A minibinder for a DUF1819 family protein

The binder covers a mostly helical surface of a DUF1819 family protein from a Chloroflexota bacterium, where nonpolar side chains lie among charged ones. All structures and binding outcomes here come from computation, not measurement.

Target: MFSLRFDPRAIEFWSARFGSDESATRFFREIVPRVKKNGFLNKEDFVTLCEWNSKRPRALYRSNAEDFIREITRVSFSTKHERVRVEILTLLNGVSLGTASVLLHFCAPDLYPILDQNSLWSLQATMPKKFDFDFWWQYVLVTRKLAKQAKVDMRTLDRALFQYARENQA

Starting binder, 79 residues: QSIEEELRQAMIELLRLLLAISESESEESSSSRSRGSSSFDPDDFVTRLKSIVRAARRNPSNAEDFLESLRRLAEAIEQ

Computed backbone of the complex, before any changes:
């Protein structure tokens, strides 16, 4: 199902070519500590992360009530059930599987990849047309295995997968 | 009080119940005494909740039916 297009020993090389990752640095410095303290995302941080991923559904992100955002993310970031973790996030307006993956990538207490068409291309995979938990979970497992084997964190792997596709996709 | 707010509050209550059940399931020592008393399936729950929310968004005029569906889910969790 997933097969890396390049030698895993080149992961750090492709990650370095990504360049500045200032937004992620800011998220880890400012948003993630609040999430670890509170156990949830507030509305401002939720919108910031979602808009970093995609600005197209901007009005939808802001249409979510503060208390709903907090409760949804509180469940997602604390549950032991992986289907619940990702699916519950998609109840928020504007949040696709891809956007949910961004929220998990930065805020969840375990390792989750960002689901992006470019990253999937680097793994010789295609975005499913509908929500597909089994696809998502296999993607999580494969990226965790790659990150472990290459001895890199998930952010480094994500940058590598994205950058390789950006430079090599026609 | 708008029907949309009632739906949101009902969903929040369900989410709090789900969290409480998930936390009790993480304990090493089971407090369950009956073999059939705890058949709660979190994956089925989220699938059903997602279906209810989608239907409510497509047909807002049916809000009372969706509130009843959410109430039934809450009762099922508490069983």
């Amino acid at each position: 199902m997933f097969s890396l297009r390049f030698d895993p020993r080149a992961i750090e090389f492709w990650s370095a070519r990504f360049g500045s990752d200032e937004s992620a640095t800011r998220f880890f410095r400012e948003i993630v500590p609040r999430v670890k303290k509170n156990g949830f995302l507030n509305k401002e941080d939720f919108v910031t992360l979602c808009e970093w991923n995609s600005k197209r559904p901007r009005a939808l992100y802001r249409s979510n009530a503060e208390d709903f955002i907090r409760e949804i993310t509180r469940v997602s970031f604390s549950t032991k059930h992986e289907r619940v973790r990702v699916e519950i996030l998609t109840l928020l307006n504007g949040v696709s599987l891809g956007t949910a993956s961004v929220l998990l990538h930065f805020c969840a207490p375990d390792l989750y990849p960002i689901l992006d068409q470019n990253s999937l291309w680097s793994l010789q995979a295609t975005m499913p047309k509908k929500f597909d938990f089994d696809f998502w979970w296999q993607y999580v497992l494969v990226t965790r295995k790659l990150a472990k084997q290459a001895k890199v964190d998930m952010r480094t792997l994500d940058r590598a997968l994205f950058q390789y596709a950006r430079e090599n996709q026609a | 009080q708008s029907i949309e707010e009632e739906l949101r509050q009902a969903m929040i209550e369900l989410l709090r119940l789900l969290l409480a059940i998930s936390e009790s399931e993480s304990e090493e020592s089971s407090s369950s005494r009956s073999r059939g008393s705890s058949s709660f399936d979190p994956d089925d729950f989220v699938t059903r909740l997602k279906s209810i929310v989608r239907a409510a968004r497509r047909n807002p005029s049916n809000a009372e039916d969706f509130l009843e569906s959410l109430r039934r889910l809450a009762e099922a969790i508490e069983q």

The binder's first helix lies along the target's D67, F68, E71 and V75, and its second crosses R83, V84, E87 and L91. Each variant carries substitutions in the binder and is compared with the baseline, the best design so far.

Would R16E disrupt binding to the target?

Prediction: Yes, severely. R16, in the first helix, forms a salt bridge with the target's E71. Glutamate pairs with the target's R74 instead but puts a negative charge beside E71, a repulsion that probably outweighs the new bridge.

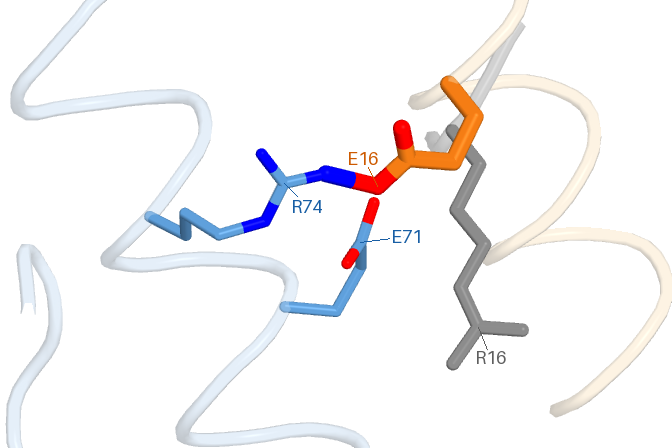
R16E beside the target's E71 and R74, with the old side chain gray, the new one orange and target residues blue. The close-ups each come from a single predicted structure, whose polar contacts are dashed; the description keeps to bonds found in a majority of the models.

Weaker or stronger: the binder with R8V and T47S?

Prediction: Much weaker. In the first helix, R8 rests against the target's A65 and F68 and bridges to D67. Short, uncharged valine keeps only F68. T47, in the second helix, hardly reaches the target, so R8V is the likelier cause, though it is not isolated.

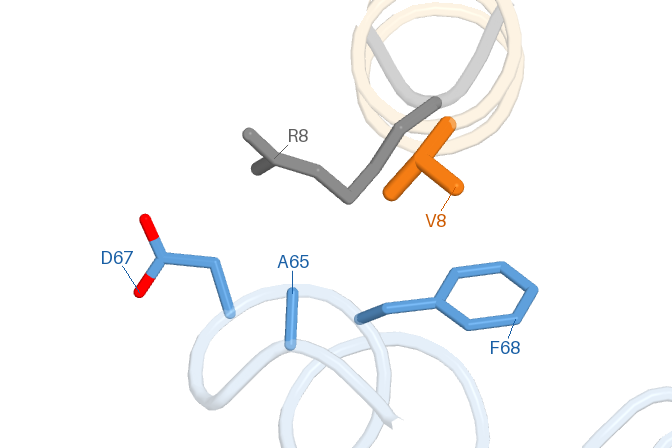
R8V with the target's A65, D67 and F68.

Judge the variant with L15A and K50R: does binding drop?

Prediction: Yes, steeply, and no reliable binding arrangement emerges. The first helix's L15 nestles among the target's F68, E71, I72, V75 and I88, a space alanine is too small to fill. The second helix's K50 pairs with E87 and lies against L91. Either substitution could contribute.

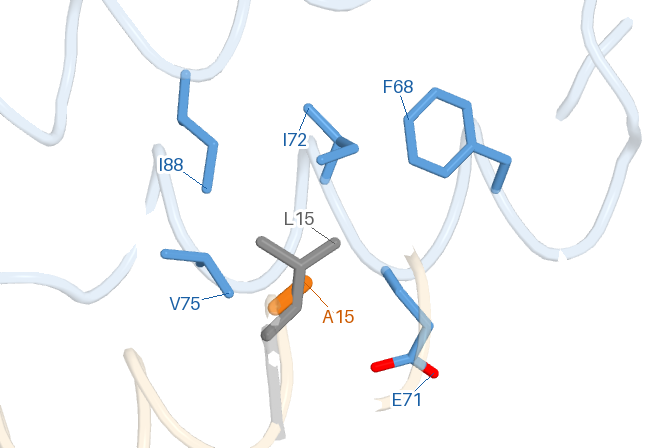
L15A with the target's F68, E71, I72, V75 and I88.

Should I expect L15M with S26F to boost binding?

Prediction: No, expect a large decline. Methionine keeps the target's I72, V75 and I88 but loses F68 and E71, perhaps fitting less well than branched leucine. In the binder's loop, F26 leans on the target's K80, which serine only grazes. Their effects cannot be separated.

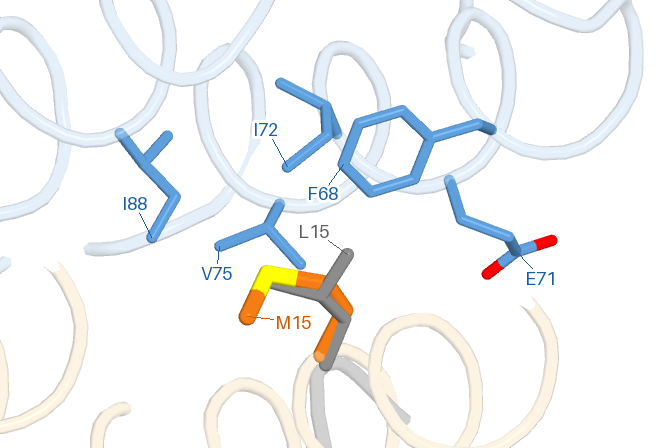
L15M with the target's F68, E71, I72, V75 and I88.

Does E25Q confer improved recognition of the target?

Prediction: No, recognition worsens greatly. The loop residue E25 hydrogen-bonds to the target's H81, whereas glutamine scarcely meets it, and the binder's L15 also loses F68. A carboxylate may suit this histidine better than a neutral amide.

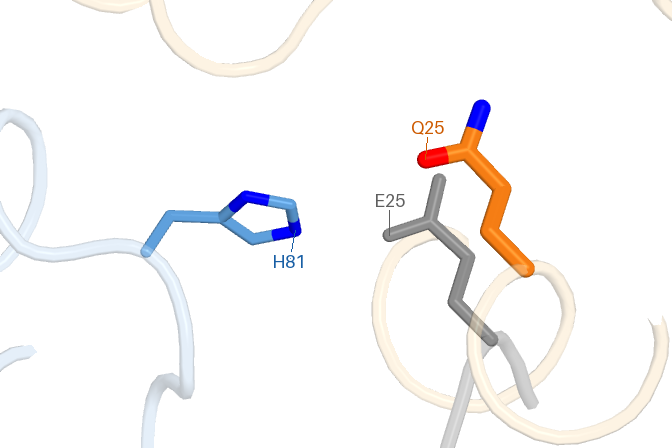
E25Q with the target's H81.

Compared with the baseline, does the version with L15I and R57M bind better?

Prediction: No, binding declines sharply, with no dependable placement on the target. Isoleucine branches closer to the backbone than leucine and may fit the nonpolar patch poorly. In the second helix, methionine cannot replace R57's hydrogen bonds to the target's N93 and L91 backbone.

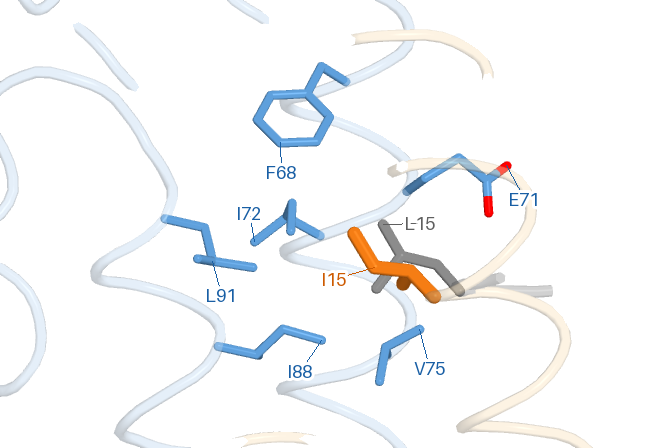
L15I with the target's F68, E71, I72, V75, I88 and L91.

Would L19P with P42R disrupt binding?

Prediction: Yes, severely, leaving the binder's position uncertain. L19 lies against the target's R74 and V75, and proline there could distort the first helix. P42, in the second helix, touches the target's H81, where arginine would add bulk and charge.

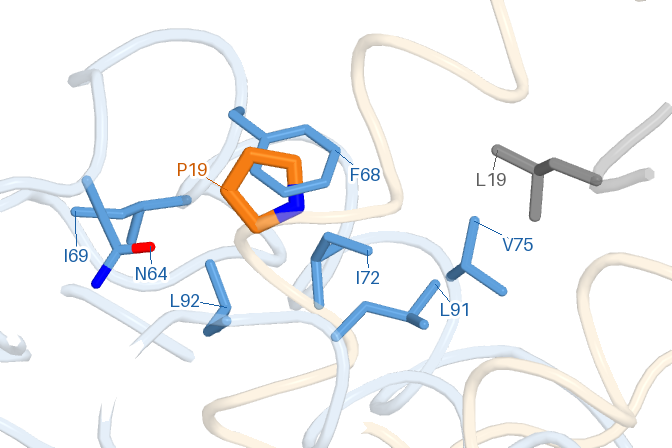
L19P overlaid on the baseline's pose, with target residues including F68, I72, V75 and L91.

Weaker or stronger: the binder with R57L?

Prediction: Much weaker, with no convincing complex. A leucine side chain cannot hydrogen-bond to the target's L91 backbone or N93 as arginine does. Since the substitution comes alone, it suggests that this position needs a polar group.

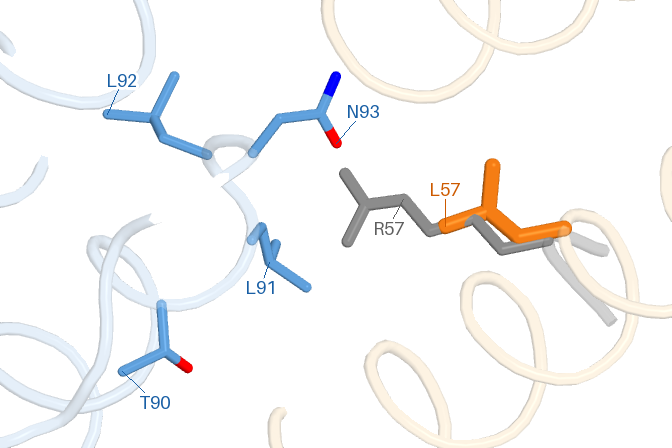
R57L with the target's T90, L91, L92 and N93.

Judge the variant with P42L and R57T: does binding drop?

Prediction: Yes, it drops. L42 keeps the target's H81 and adds V84, but T57 loses both of arginine's hydrogen bonds and only brushes N93. Threonine is polar yet probably too short, although P42L may share the blame.

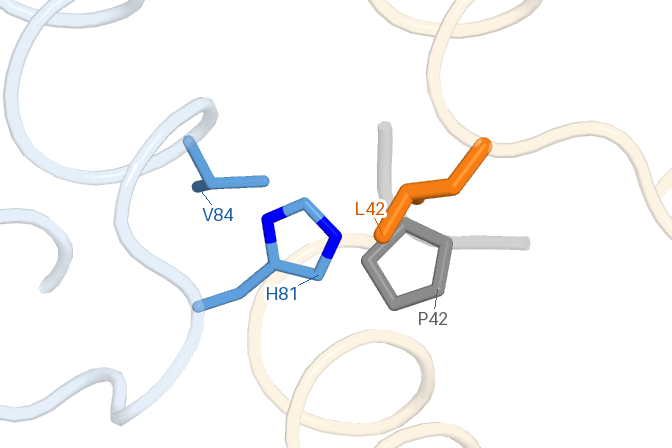
P42L with the target's H81 and V84.

Should I expect R8Y to boost binding?

Prediction: No, expect a steep decline and no trustworthy binding arrangement. Tyrosine offers a ring for packing, but like valine it cannot form a salt bridge with the target's D67. Both results suggest that positive charge matters here.

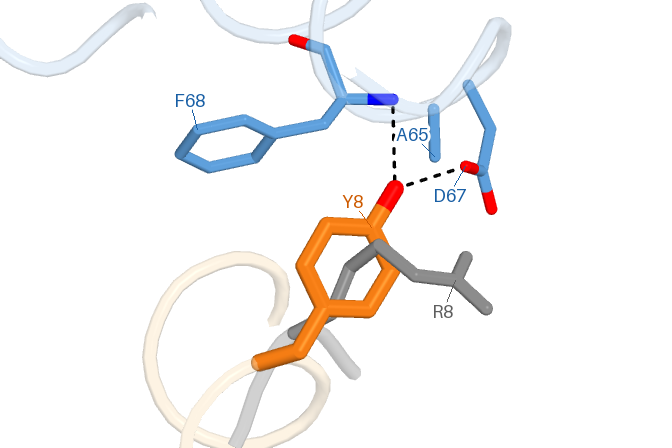
R8Y with the target's A65, D67 and F68.

Does L15Q with P42G confer improved recognition?

Prediction: No, recognition is far worse, and the binder finds no clear seat. Glutamine brings a polar amide to the target's largely nonpolar patch, while glycine removes the ring that touches H81 and may loosen the backbone. Either could be responsible.

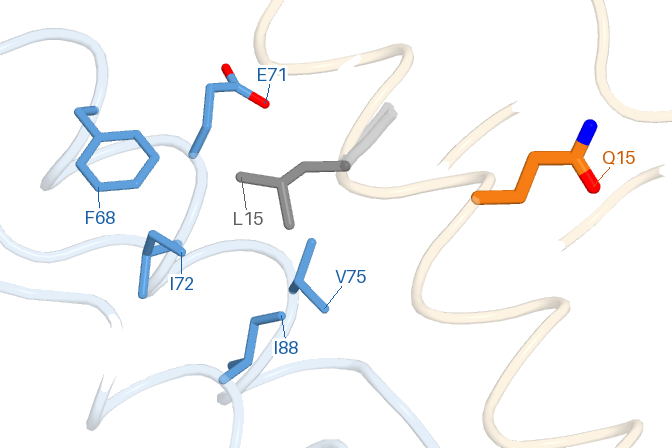
L15Q overlaid on the baseline's pose, with the target's F68, E71, I72, V75 and I88.

Compared with the baseline, does the version with V46L and R57Q bind better?

Prediction: Yes, binding improves, and both substitutions enter the baseline. In the second helix, L46 keeps valine's contacts with the target's R83, V84 and E87 but loses I88. Q57 gives up N93 yet holds the hydrogen bond to the L91 backbone, so arginine's charge seems dispensable.

The first helix adjusts too: the binder's L18 gains V84, L19 trades R74 for T79, and L15 loses V75. The loop's E25 releases H81. The overall fit may be better, but neither substitution can be credited alone.

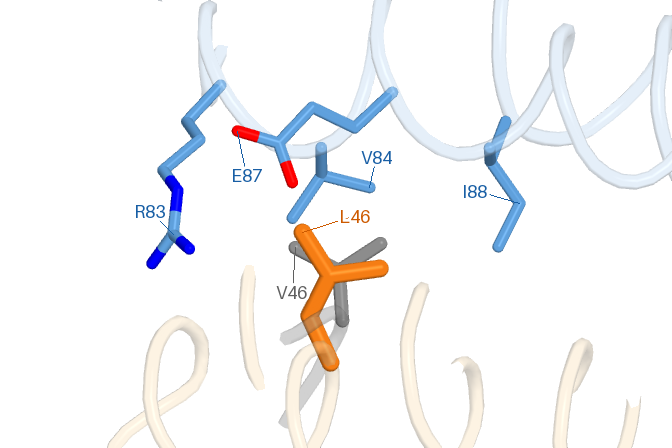
V46L with the target's R83, V84, E87 and I88.

Would I77V disrupt binding?

Prediction: No, it enhances binding, and V77 joins the baseline. This position lies in the third helix, and neither isoleucine nor the smaller valine makes lasting contact with the target. The contacts do not explain the gain.

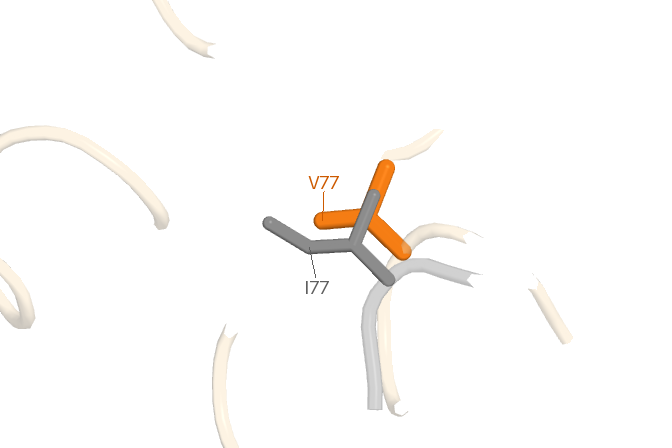
I77V, with no target residue near enough to draw.

Weaker or stronger: the binder with L19S and K50R?

Prediction: Much weaker, with no reliable placement. Small, polar serine is a poor substitute for L19 against the target's V75 and T79. Arginine retains K50's charge, but its broader tip may sit differently between E87 and L91.

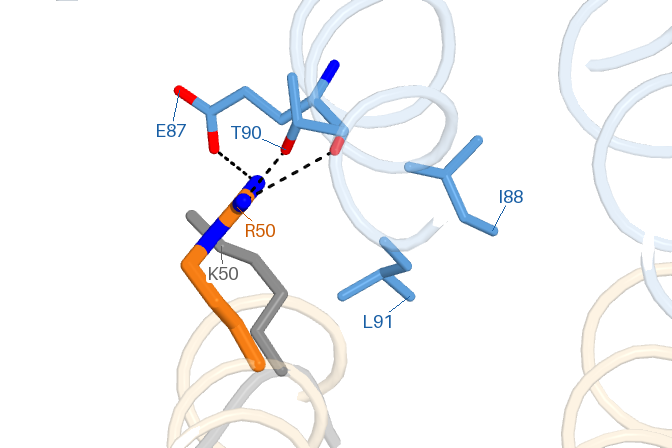
K50R with the target's E87, I88, T90 and L91.

Judge the variant with L17D and K50R: does binding drop?

Prediction: Yes, steeply, again without a credible complex. L17 has no regular contact with the target, but aspartate could destabilize the first helix. Every variant so far with K50R fares badly, which makes it suspect, though it always has a companion substitution.

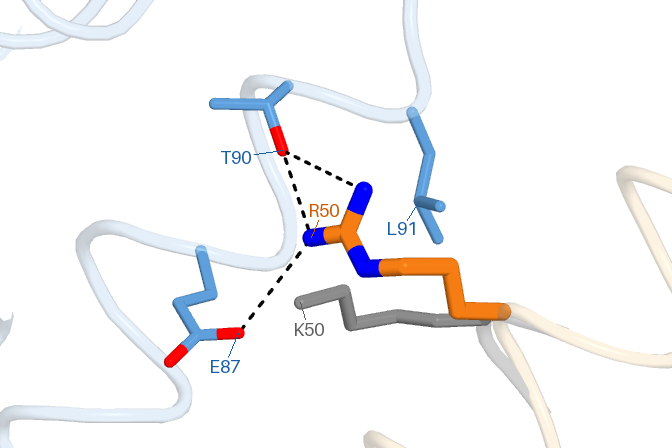
K50R with the target's E87, T90 and L91.

Should I expect S24A with F45L to boost binding?

Prediction: No, expect about the same, so the baseline stays. Neither position 24 in the loop nor 45 in the second helix consistently touches the target, before or after. The binder's Q57 gains a hydrogen bond to N93, without evident benefit.

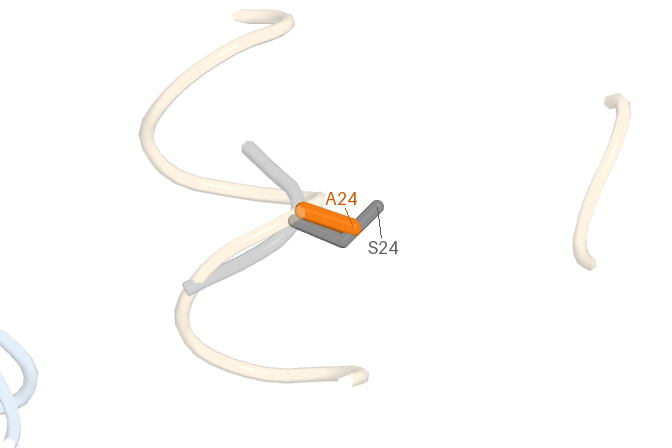
S24A, with no target residue near enough to draw.

Does L15A alone confer improved recognition?

Prediction: No, recognition worsens. Leucine sits against the target's F68, E71, I72 and I88, whereas alanine only skims I72, V75 and I88, probably leaving a gap. The decline is milder than with K50R alongside, though the baselines differ.

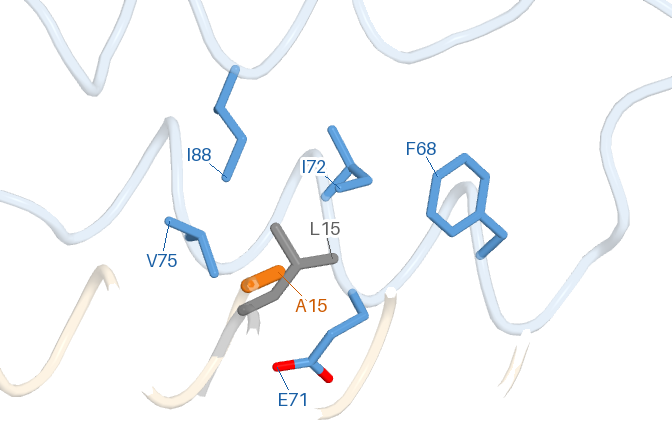
L15A with the target's F68, E71, I72, V75 and I88.

The best design carries V46L, R57Q and I77V. It is predicted to bind far better than the starting design, with a confidently modelled interface.

Final binder: QSIEEELRQAMIELLRLLLAISESESEESSSSRSRGSSSFDPDDFLTRLKSIVRAAQRNPSNAEDFLESLRRLAEAVEQ

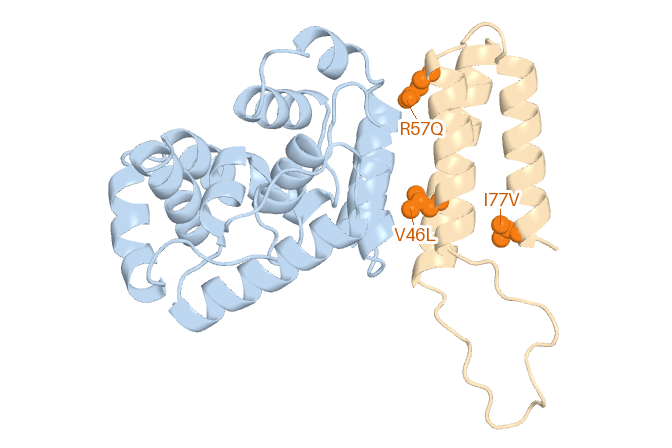
The final complex, with the target pale blue, the binder pale orange and the substituted side chains as orange spheres.

For this target, the predictions favor a nonpolar center with matched charges around it. Binder position 15 suits leucine, against the target's F68, I72 and I88. M11 and I12 also cover F68, L18 and L46 meet V84, L19 meets V75, and V53 meets L91.

Around that center, they favor arginines at 8 and 16, facing the target's D67 and E71, lysine at 50 facing E87, and a polar side chain at 57 long enough to reach the L91 backbone. The final model also has the binder's S22 and E23 hydrogen-bonded to T79, D43 to H81 and R54 to T90, though these positions go untested.

The predictions argue against shrinking L15, removing the positive charge at 8, reversing it at 16, placing a nonpolar residue at 57 and, at least in the starting design, neutralizing E25. K50R, other replacements of L15, and proline or aspartate within the first helix also look unfavorable, but appear only in combination with other substitutions.